# Side-chain variation in a nanobody against a VapC toxin

The starting design is a nanobody that rests all three of its binding loops (CDRs) on a largely helical surface of a bacterial VapC family toxin, part of a type II toxin-antitoxin system. All structures here are predicted, and every effect on binding is computed from them rather than measured.

Target sequence: MTTFVIDAKVAISLATNAVPIPPDHSLTAPTLLRSQVLTLVYASVRRGEMDERTGRKVLDDIRGLQVRLLGDRSLQDRAWRIAVKLNLPDTYQAEYIALTQLQADALATADKKLADAAGAFVQVVTPAEILRSSL

Starting design: EVQLVESGGGLVQAGGSLRLSCAASGSGFRGIAAGWYRQAPGKQRVVVASIHMFIGNEYSNSVKGRFTISRDNAKNTVYLQMNSLKPEDTAVYYCWLRRSKRLSYWGQGTQVTVSS

Folding the sequences together gives this model.
Amino acid sequence: MTTFVIDAKVAISLATNAVPIPPDHSLTAPTLLRSQVLTLVYASVRRGEMDERTGRKVLDDIRGLQVRLLGDRSLQDRAWRIAVKLNLPDTYQAEYIALTQLQADALATADKKLADAAGAFVQVVTPAEILRSSL
Amino acid sequence: EVQLVESGGGLVQAGGSLRLSCAASGSGFRGIAAGWYRQAPGKQRVVVASIHMFIGNEYSNSVKGRFTISRDNAKNTVYLQMNSLKPEDTAVYYCWLRRSKRLSYWGQGTQVTVSS
């Protein structure tokens, strides 16, 4: 079983993809994921990049994606320390990094800023790795 | 209610280039993802390239570095720039658009033939 932490953009991509996730891969994310997905889809509709009907269907698809969400005290404490160490203006990226340290094998992201910040702490992979079967 | 019309296919010599276009009617390419499949004679369809609103572009290993996908939302068009073409790239190329997991559209396909 390989466990990946995913960010909001990866969650949207996986939820709207017809290709199934390998059964030996599992997904986890901070509870923060819910709010970040909502605001990303809303902002895209507002900017005219997708229509409202499409945005609502994307949100429905995400609700069907099996992601274990965590937001307990251990995650919060670790995220705080990571945010301090990286001198971040907030803890959002640090929650994804912290959860990877606590409960996952890798952080899967296409966000270069998050990947660069996380690289000293955890293994970072591209979203394509989630869909690739192990040899 | 979306129709996809592909163009730009044809016959080209190995090492040459083609640019495929996929124009969308109706509400256009205001979906989550778009891309290209290809199907060679006697083979199943395989993914060539995709462009995703949030995670960017992805390519199959066989075309990475040679093909480039792009999107022009103002023109409701997705492009596939194909450089350094090989006979193995000979196939029917299909454009697709995904608005959601269950709402996808497909083009009719355009033939690309690469001669030695």
């Amino acid at each position: 079983m390989t466990t990946f932490v995913i960010d909001a953009k990866v969650a949207i991509s996986l939820a709207t993809n017809a290709v199934p996730i390998p059964p030996d891969h599992s997904l986890t994310a901070p509870t923060l994921l819910r709010s970040q997905v909502l605001t990303l889809v809303y902002a895209s509709v507002r900017r005219g990049e997708m229509d409202e009907r499409t945005g609502r269907k994307v949100l429905d698809d995400i609700r069907g994606l099996q992601v274990r969400l965590l937001g307990d005290r251990s995650l919060q404490d670790r995220a705080w320390r990571i945010a301090v160490k990286l001198n971040l203006p907030d803890t959002y990226q640090a929650e994804y990094i912290a959860l990877t340290q606590l409960q996952a094998d890798a952080l899967a992201t296409a966000d270069k800023k998050l990947a660069d910040a996380a690289g000293a702490f955890v293994q970072v992979v591209t979203p394509a790795e989630i869909l690739r079967s192990s040899l | 209610e979306v129709q996809l019309v592909e163009s730009g296919g044809g016959l080209v010599q190995a090492g040459g280039s083609l640019r495929l276009s996929c124009a969308a009617s109706g509400s256009g390419f205001r979906g989550i993802a778009a891309g290209w499949y290809r199907q060679a004679p006697g083979k199943q369809r395989v993914v060539v390239a995709s462009i995703h609103m949030f995670i960017g572009n992805e390519y199959s290993n066989s075309v990475k570095g040679r093909f480039t996908i792009s999107r022009d939302n103002a023109k409701n068009t997705v492009y596939l720039q194909m450089n350094s073409l090989k006979p193995e790239d000979t196939a029917v190329y299909y454009c697709w658009l995904r608005r959601s997991k269950r709402l996808s559209y497909w083009g009719q396909g355009t033939q690309v033939t690469v001669s030695s």

Numbering is sequential along each chain, not by an antibody scheme. In CDR1, Arg30 hydrogen-bonds to the backbone of target Gly48, and Ile32 lies against target Thr16. CDR2 presents Met53, Phe54 and Ile55, while CDR3 meets the toxin from Arg98 through Lys101. Each step makes one swap in the running best and is compared with it.

## The CDR2 and CDR3 contacts

The first step, I55R, replaces an isoleucine lying against target Lys9, Val10, Ser13 and Ala110. The calculation strongly disfavors it, and the starting design stands. The variant has no reliable placement on the toxin, probably because a long, charged side chain suits neither this partly nonpolar patch nor its lysine.

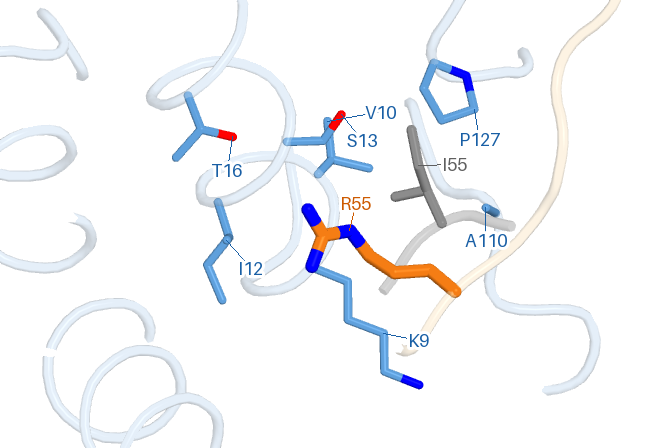
I55R is laid onto the earlier pose near target Lys9, Val10, Ser13 and Ala110, with the old side chain gray, the new one orange and target residues blue. Here and below, any dashes link polar atoms that lie close in one sampled model; the text counts only contacts that most of the models share.

In CDR3, R99V removes an arginine that forms a salt bridge with target Asp51. This swap is favored and enters the running best. Val99 settles against target Thr54, and binder Leu103 gains contact with target Lys57. A compact side chain may let the loop fit more closely, outweighing the lost charge pair.

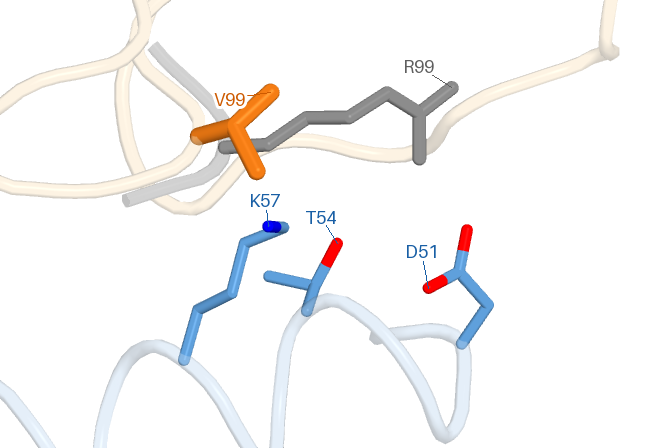
R99V is shown with target Asp51, Thr54 and Lys57.

Binder Lys101 touches target Thr16 and Ala18, and its backbone hydrogen-bonds to target Asp61. Swapping it for tyrosine, K101Y, is heavily disfavored, so lysine stays. The prediction yields no dependable pose, leaving no contacts to explain the result. The ring may be hard to accommodate in this particular version of the binder.

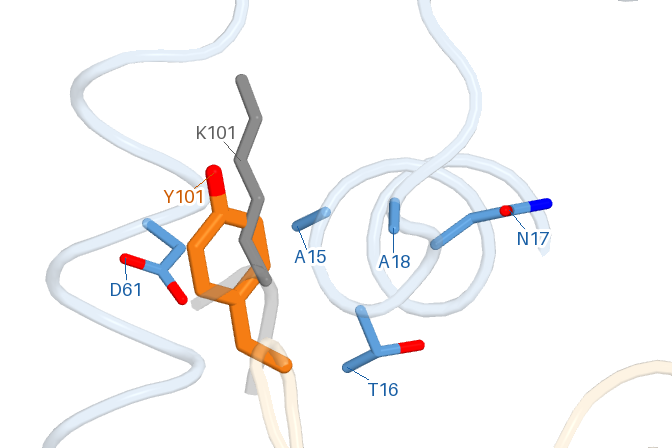
K101Y is shown with target Thr16, Ala18 and Asp61.

## CDR1 and CDR2 against the toxin

F29S removes a CDR1 ring that leans on target Arg53. The calculation favors the serine, which is carried forward. The backbones of binder Gly28, Ser29 and Arg30 now all hydrogen-bond to target Asp51, and Arg30 also rests against that residue. Losing the ring plausibly lets the main chain approach the aspartate, a good acceptor for backbone amides.

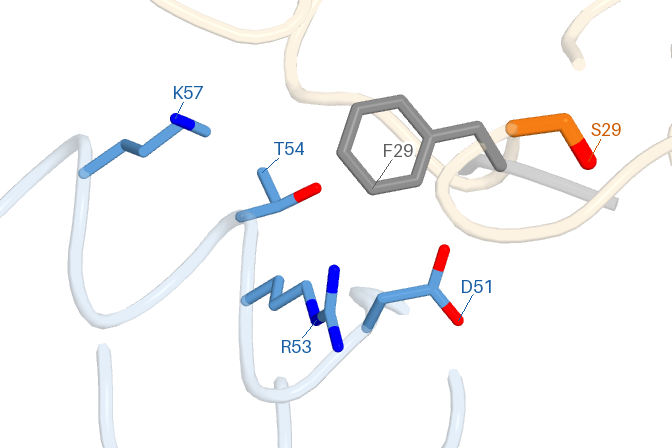
F29S appears beside target Asp51, Arg53 and Thr54.

The next swap, F54R, alters a ring seated among target Lys9, Ile12, Leu40 and Met50. It is disfavored by a wide margin, and Phe54 is retained. No trustworthy arrangement of the complex emerges. Arginine would presumably have to shed water to enter this mostly hydrophobic site, with a like charge close by.

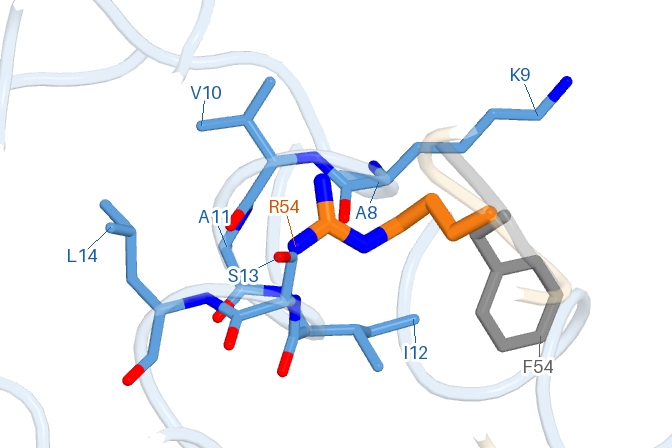
F54R is laid onto the earlier pose near target Lys9, Ile12 and Ser13.

H52E places an acid where binder His52 touches target Ser13. Favored by the calculation, it joins R99V and F29S in the running best. Glu52 keeps the contact and adds a hydrogen bond to the serine. Binder Arg98 also recovers its initial hydrogen bond to the backbone of target Thr16 and meets target Asn17. The carboxylate is probably a better partner for the serine, and may help position Arg98.

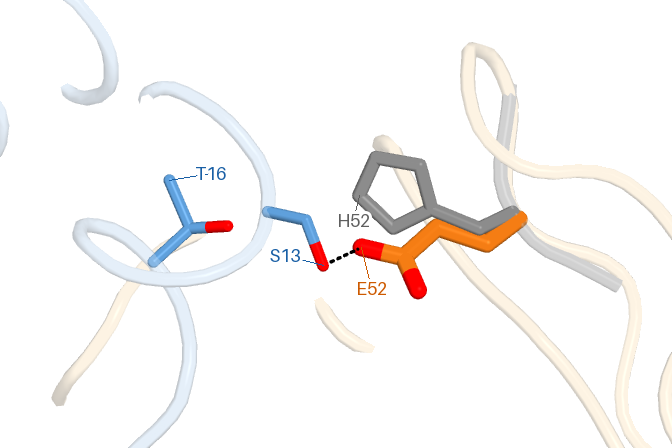
H52E is shown with target Ser13 and Thr16.

## Around target Thr16 and Thr54

K101T shortens the binder side chain that reaches target Thr16 and Ala18. The calculation disfavors the swap, and it is dropped. Thr101 touches target Thr16 and Asp61 and preserves the backbone hydrogen bond, but no longer reaches Ala18, while binder Phe54 loses target Met50. A short, branched residue may be unable to span this surface.

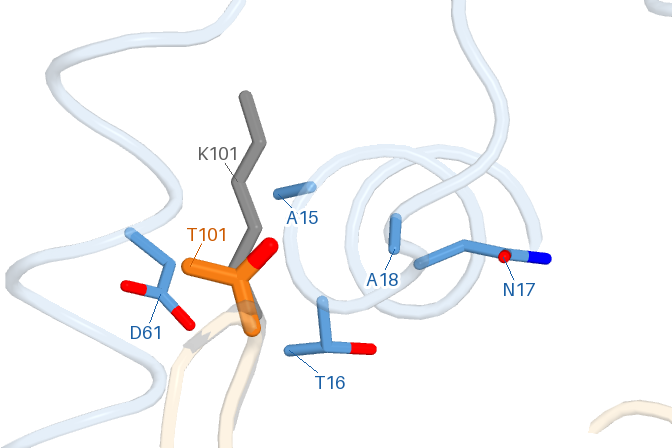
K101T appears with target Thr16, Ala18 and Asp61.

R98Y exchanges the arginine that bonds to the target's Thr16 backbone and lies against its Asn17. The variant is strongly disfavored, leaving the running best unchanged. Tyr98 touches target Thr16, Val58 and Asp61 and hydrogen-bonds to the aspartate, but the nanobody shifts. Binder Tyr37 reaches target Asn17 and Val19, while binder Gly28 and Ser29 lose their bonds to target Asp51. The new contacts apparently cannot repay the loss of the arginine's bond and the disturbance to CDR1.

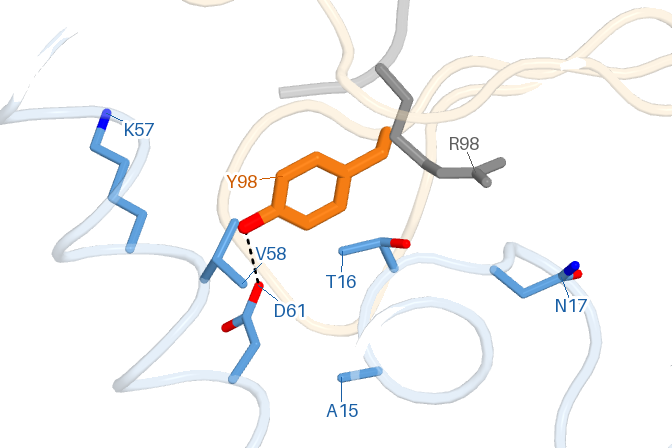
R98Y is shown among target Thr16, Asn17, Val58 and Asp61.

Binder Gly31 only grazes target Glu49 and Thr54, and G31A gives it a methyl group. This addition is disfavored and is not kept. Ala31 finds no consistent partner, and neighboring Arg30 no longer rests on target Met50 and Asp51. Glycine's small size or backbone freedom may allow the loop shape that seats its neighbor.

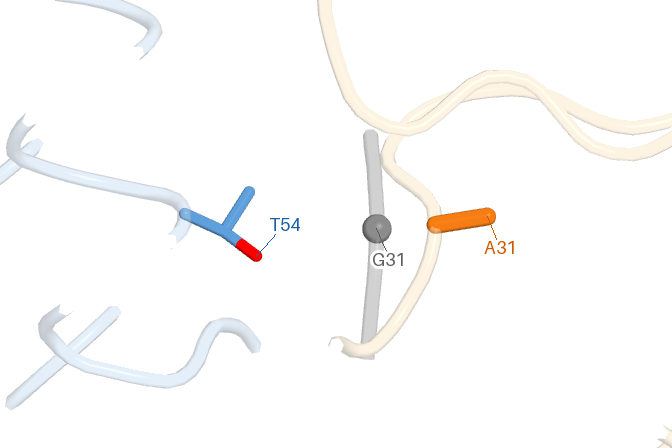
G31A is shown beside target Thr54.

K101R keeps the positive charge of the lysine lying on target Thr16 and Ala18. The calculation neither favors nor disfavors it, so Lys101 remains. Arg101 preserves those contacts and the backbone bond to target Asp61, touches target Asn17, and adds hydrogen bonds to the main chain of Thr16 and Asn17. Such bonds may merely replace ones made with water.

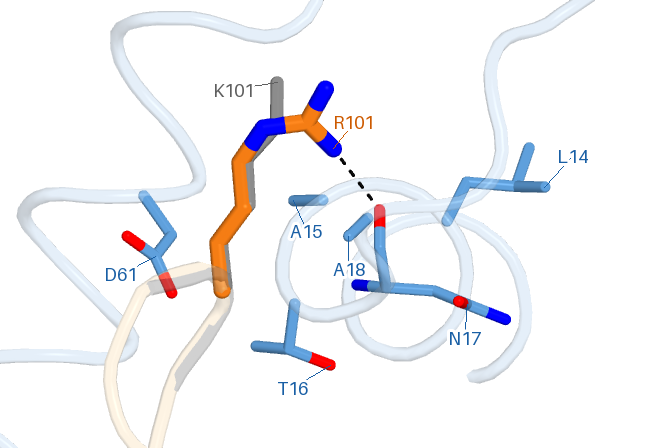
K101R appears with target Thr16, Asn17, Ala18 and Asp61.

## Across the three loops

I55G strips away the CDR2 side chain that now contacts target Val10, Ser13 and Ala110. The swap is sharply disfavored, and isoleucine stays. Gly55 makes no lasting contact, and binder Glu52 loses its packing against target Ser13, although binder Arg30 picks up target Glu49. Together with I55R, this suggests that the patch needs nonpolar bulk.

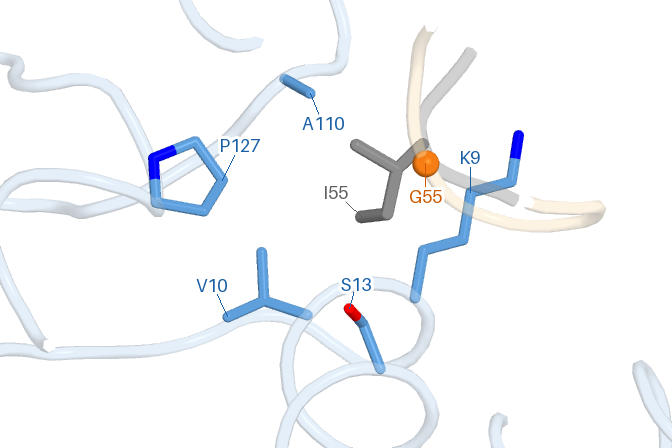
I55G is shown with target Val10, Ser13 and Ala110.

Binder Arg30 lies along target Met50 and Asp51, with backbone hydrogen bonds to target Asp51 and Thr54. When R30S shortens it, the calculation shows no clear preference, and the running best keeps arginine. Ser30 hydrogen-bonds to both the side chain and backbone of Asp51 and retains the bond to Thr54, while binder Gly28 loses its link to Asp51. These gains and losses seem to cancel.

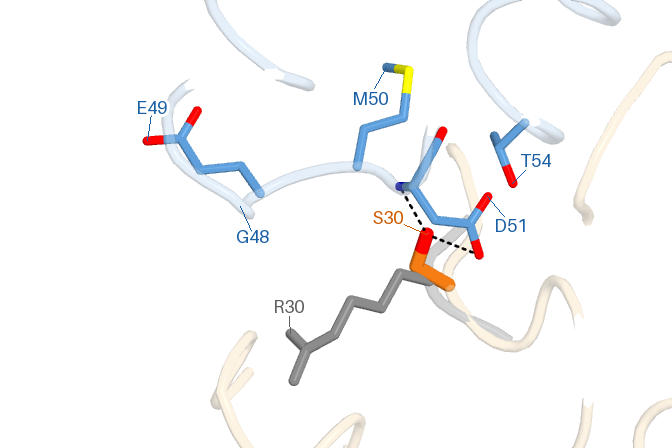
R30S appears beside target Met50, Asp51 and Thr54.

With R98G, the binder gives up the side chain that meets target Asn17 and the backbone of target Thr16. The calculation strongly disfavors this step, and Arg98 is kept. Gly98 has no stable contact. Binder Arg30 loses its main-chain pairing with target Asp51, and binder Glu52 and Lys101 no longer rest on target Ser13 and Thr16, respectively, though binder Ile55 gains target Lys9 and Pro127. As with tyrosine, the effects spread across loops, suggesting that arginine helps set the whole pose.

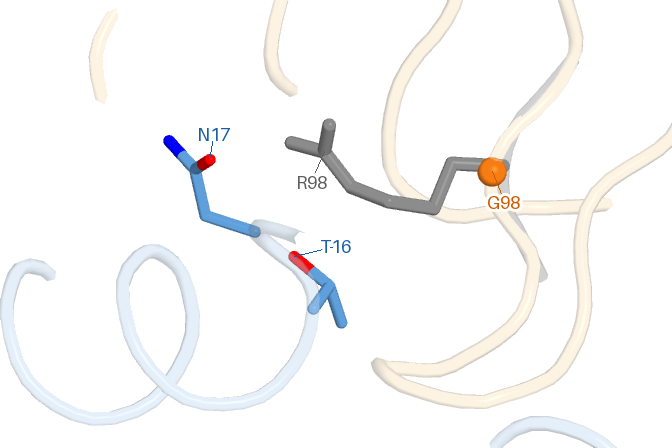
R98G is shown with target Thr16 and Asn17.

K101Y is tried again, now with Ser29 and Glu52 in the binder and the lysine still touching target Thr16 and Ala18. This time it is neither favored nor disfavored, and lysine is retained. Tyr101 covers target Thr16, Asn17, Ala18 and Asp61 and keeps its backbone hydrogen bond. Meanwhile binder Arg30 loses backbone bonds to target Asp51 and Thr54, and binder Phe54 loses target Met50. The intervening swaps may together anchor the nanobody well enough to tolerate the ring.

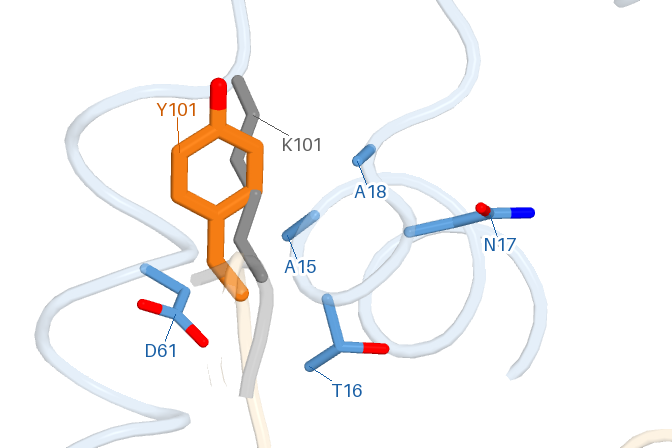
K101Y appears among target Thr16, Asn17, Ala18 and Asp61.

S29Q lengthens the CDR1 residue whose backbone bonds to target Asp51. Glutamine is disfavored by the calculation, so serine stays. Gln29 leans on target Arg53, as phenylalanine did, and the bonds from binder positions 28 and 29 to Asp51 disappear. Binder Arg30 also loses its main-chain pairing with Asp51 and its contact with target Met50. Both larger residues appear to hold the loop away from the aspartate.

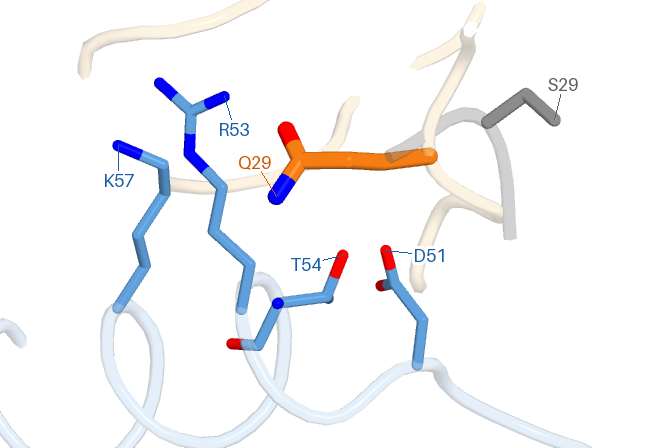
S29Q is shown with target Asp51, Arg53 and Thr54.

## The interface as a whole

The best design overall carries F29S, H52E and R99V. The calculation strongly favors it over the start and predicts its interface with confidence.

Final design: EVQLVESGGGLVQAGGSLRLSCAASGSGSRGIAAGWYRQAPGKQRVVVASIEMFIGNEYSNSVKGRFTISRDNAKNTVYLQMNSLKPEDTAVYYCWLRVSKRLSYWGQGTQVTVSS

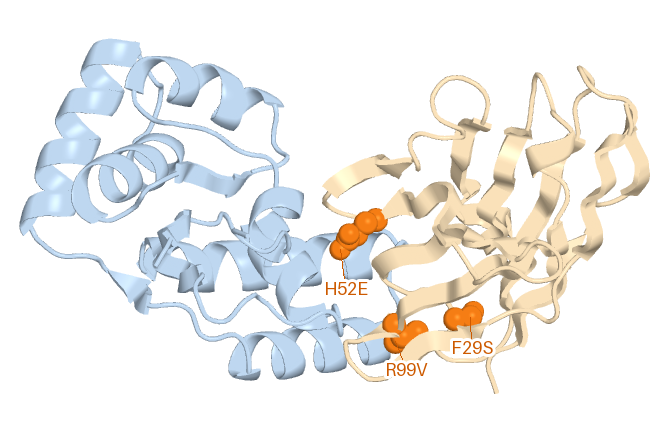
The final complex shows the target in pale blue and the binder in pale orange, with side chains that differ from the start as orange spheres.

The predictions favor a binder with a hydrophobic CDR2 tip: Phe54 against target Ile12, Leu40 and Met50, and Ile55 against target Val10 and Ala110. Beside this tip they favor glutamate at binder position 52, bonding to target Ser13, and arginine at 98, reaching the backbone of target Thr16. Compact valine at 99 is preferred to a salt-bridging arginine.

CDR1 appears to contribute mainly through its backbone, which engages target Asp51 best with small residues, serine at 29 and glycine at 31. Binder position 30 accepts arginine or serine. Position 101 accepts lysine, arginine or, in the final background, tyrosine, all long enough to reach target Ala18.

For predicted binding, the changes to avoid in the binder are arginine at 54 or 55, glycine at 55, tyrosine or glycine at 98, added bulk at 29 or 31, and a short residue such as threonine at 101.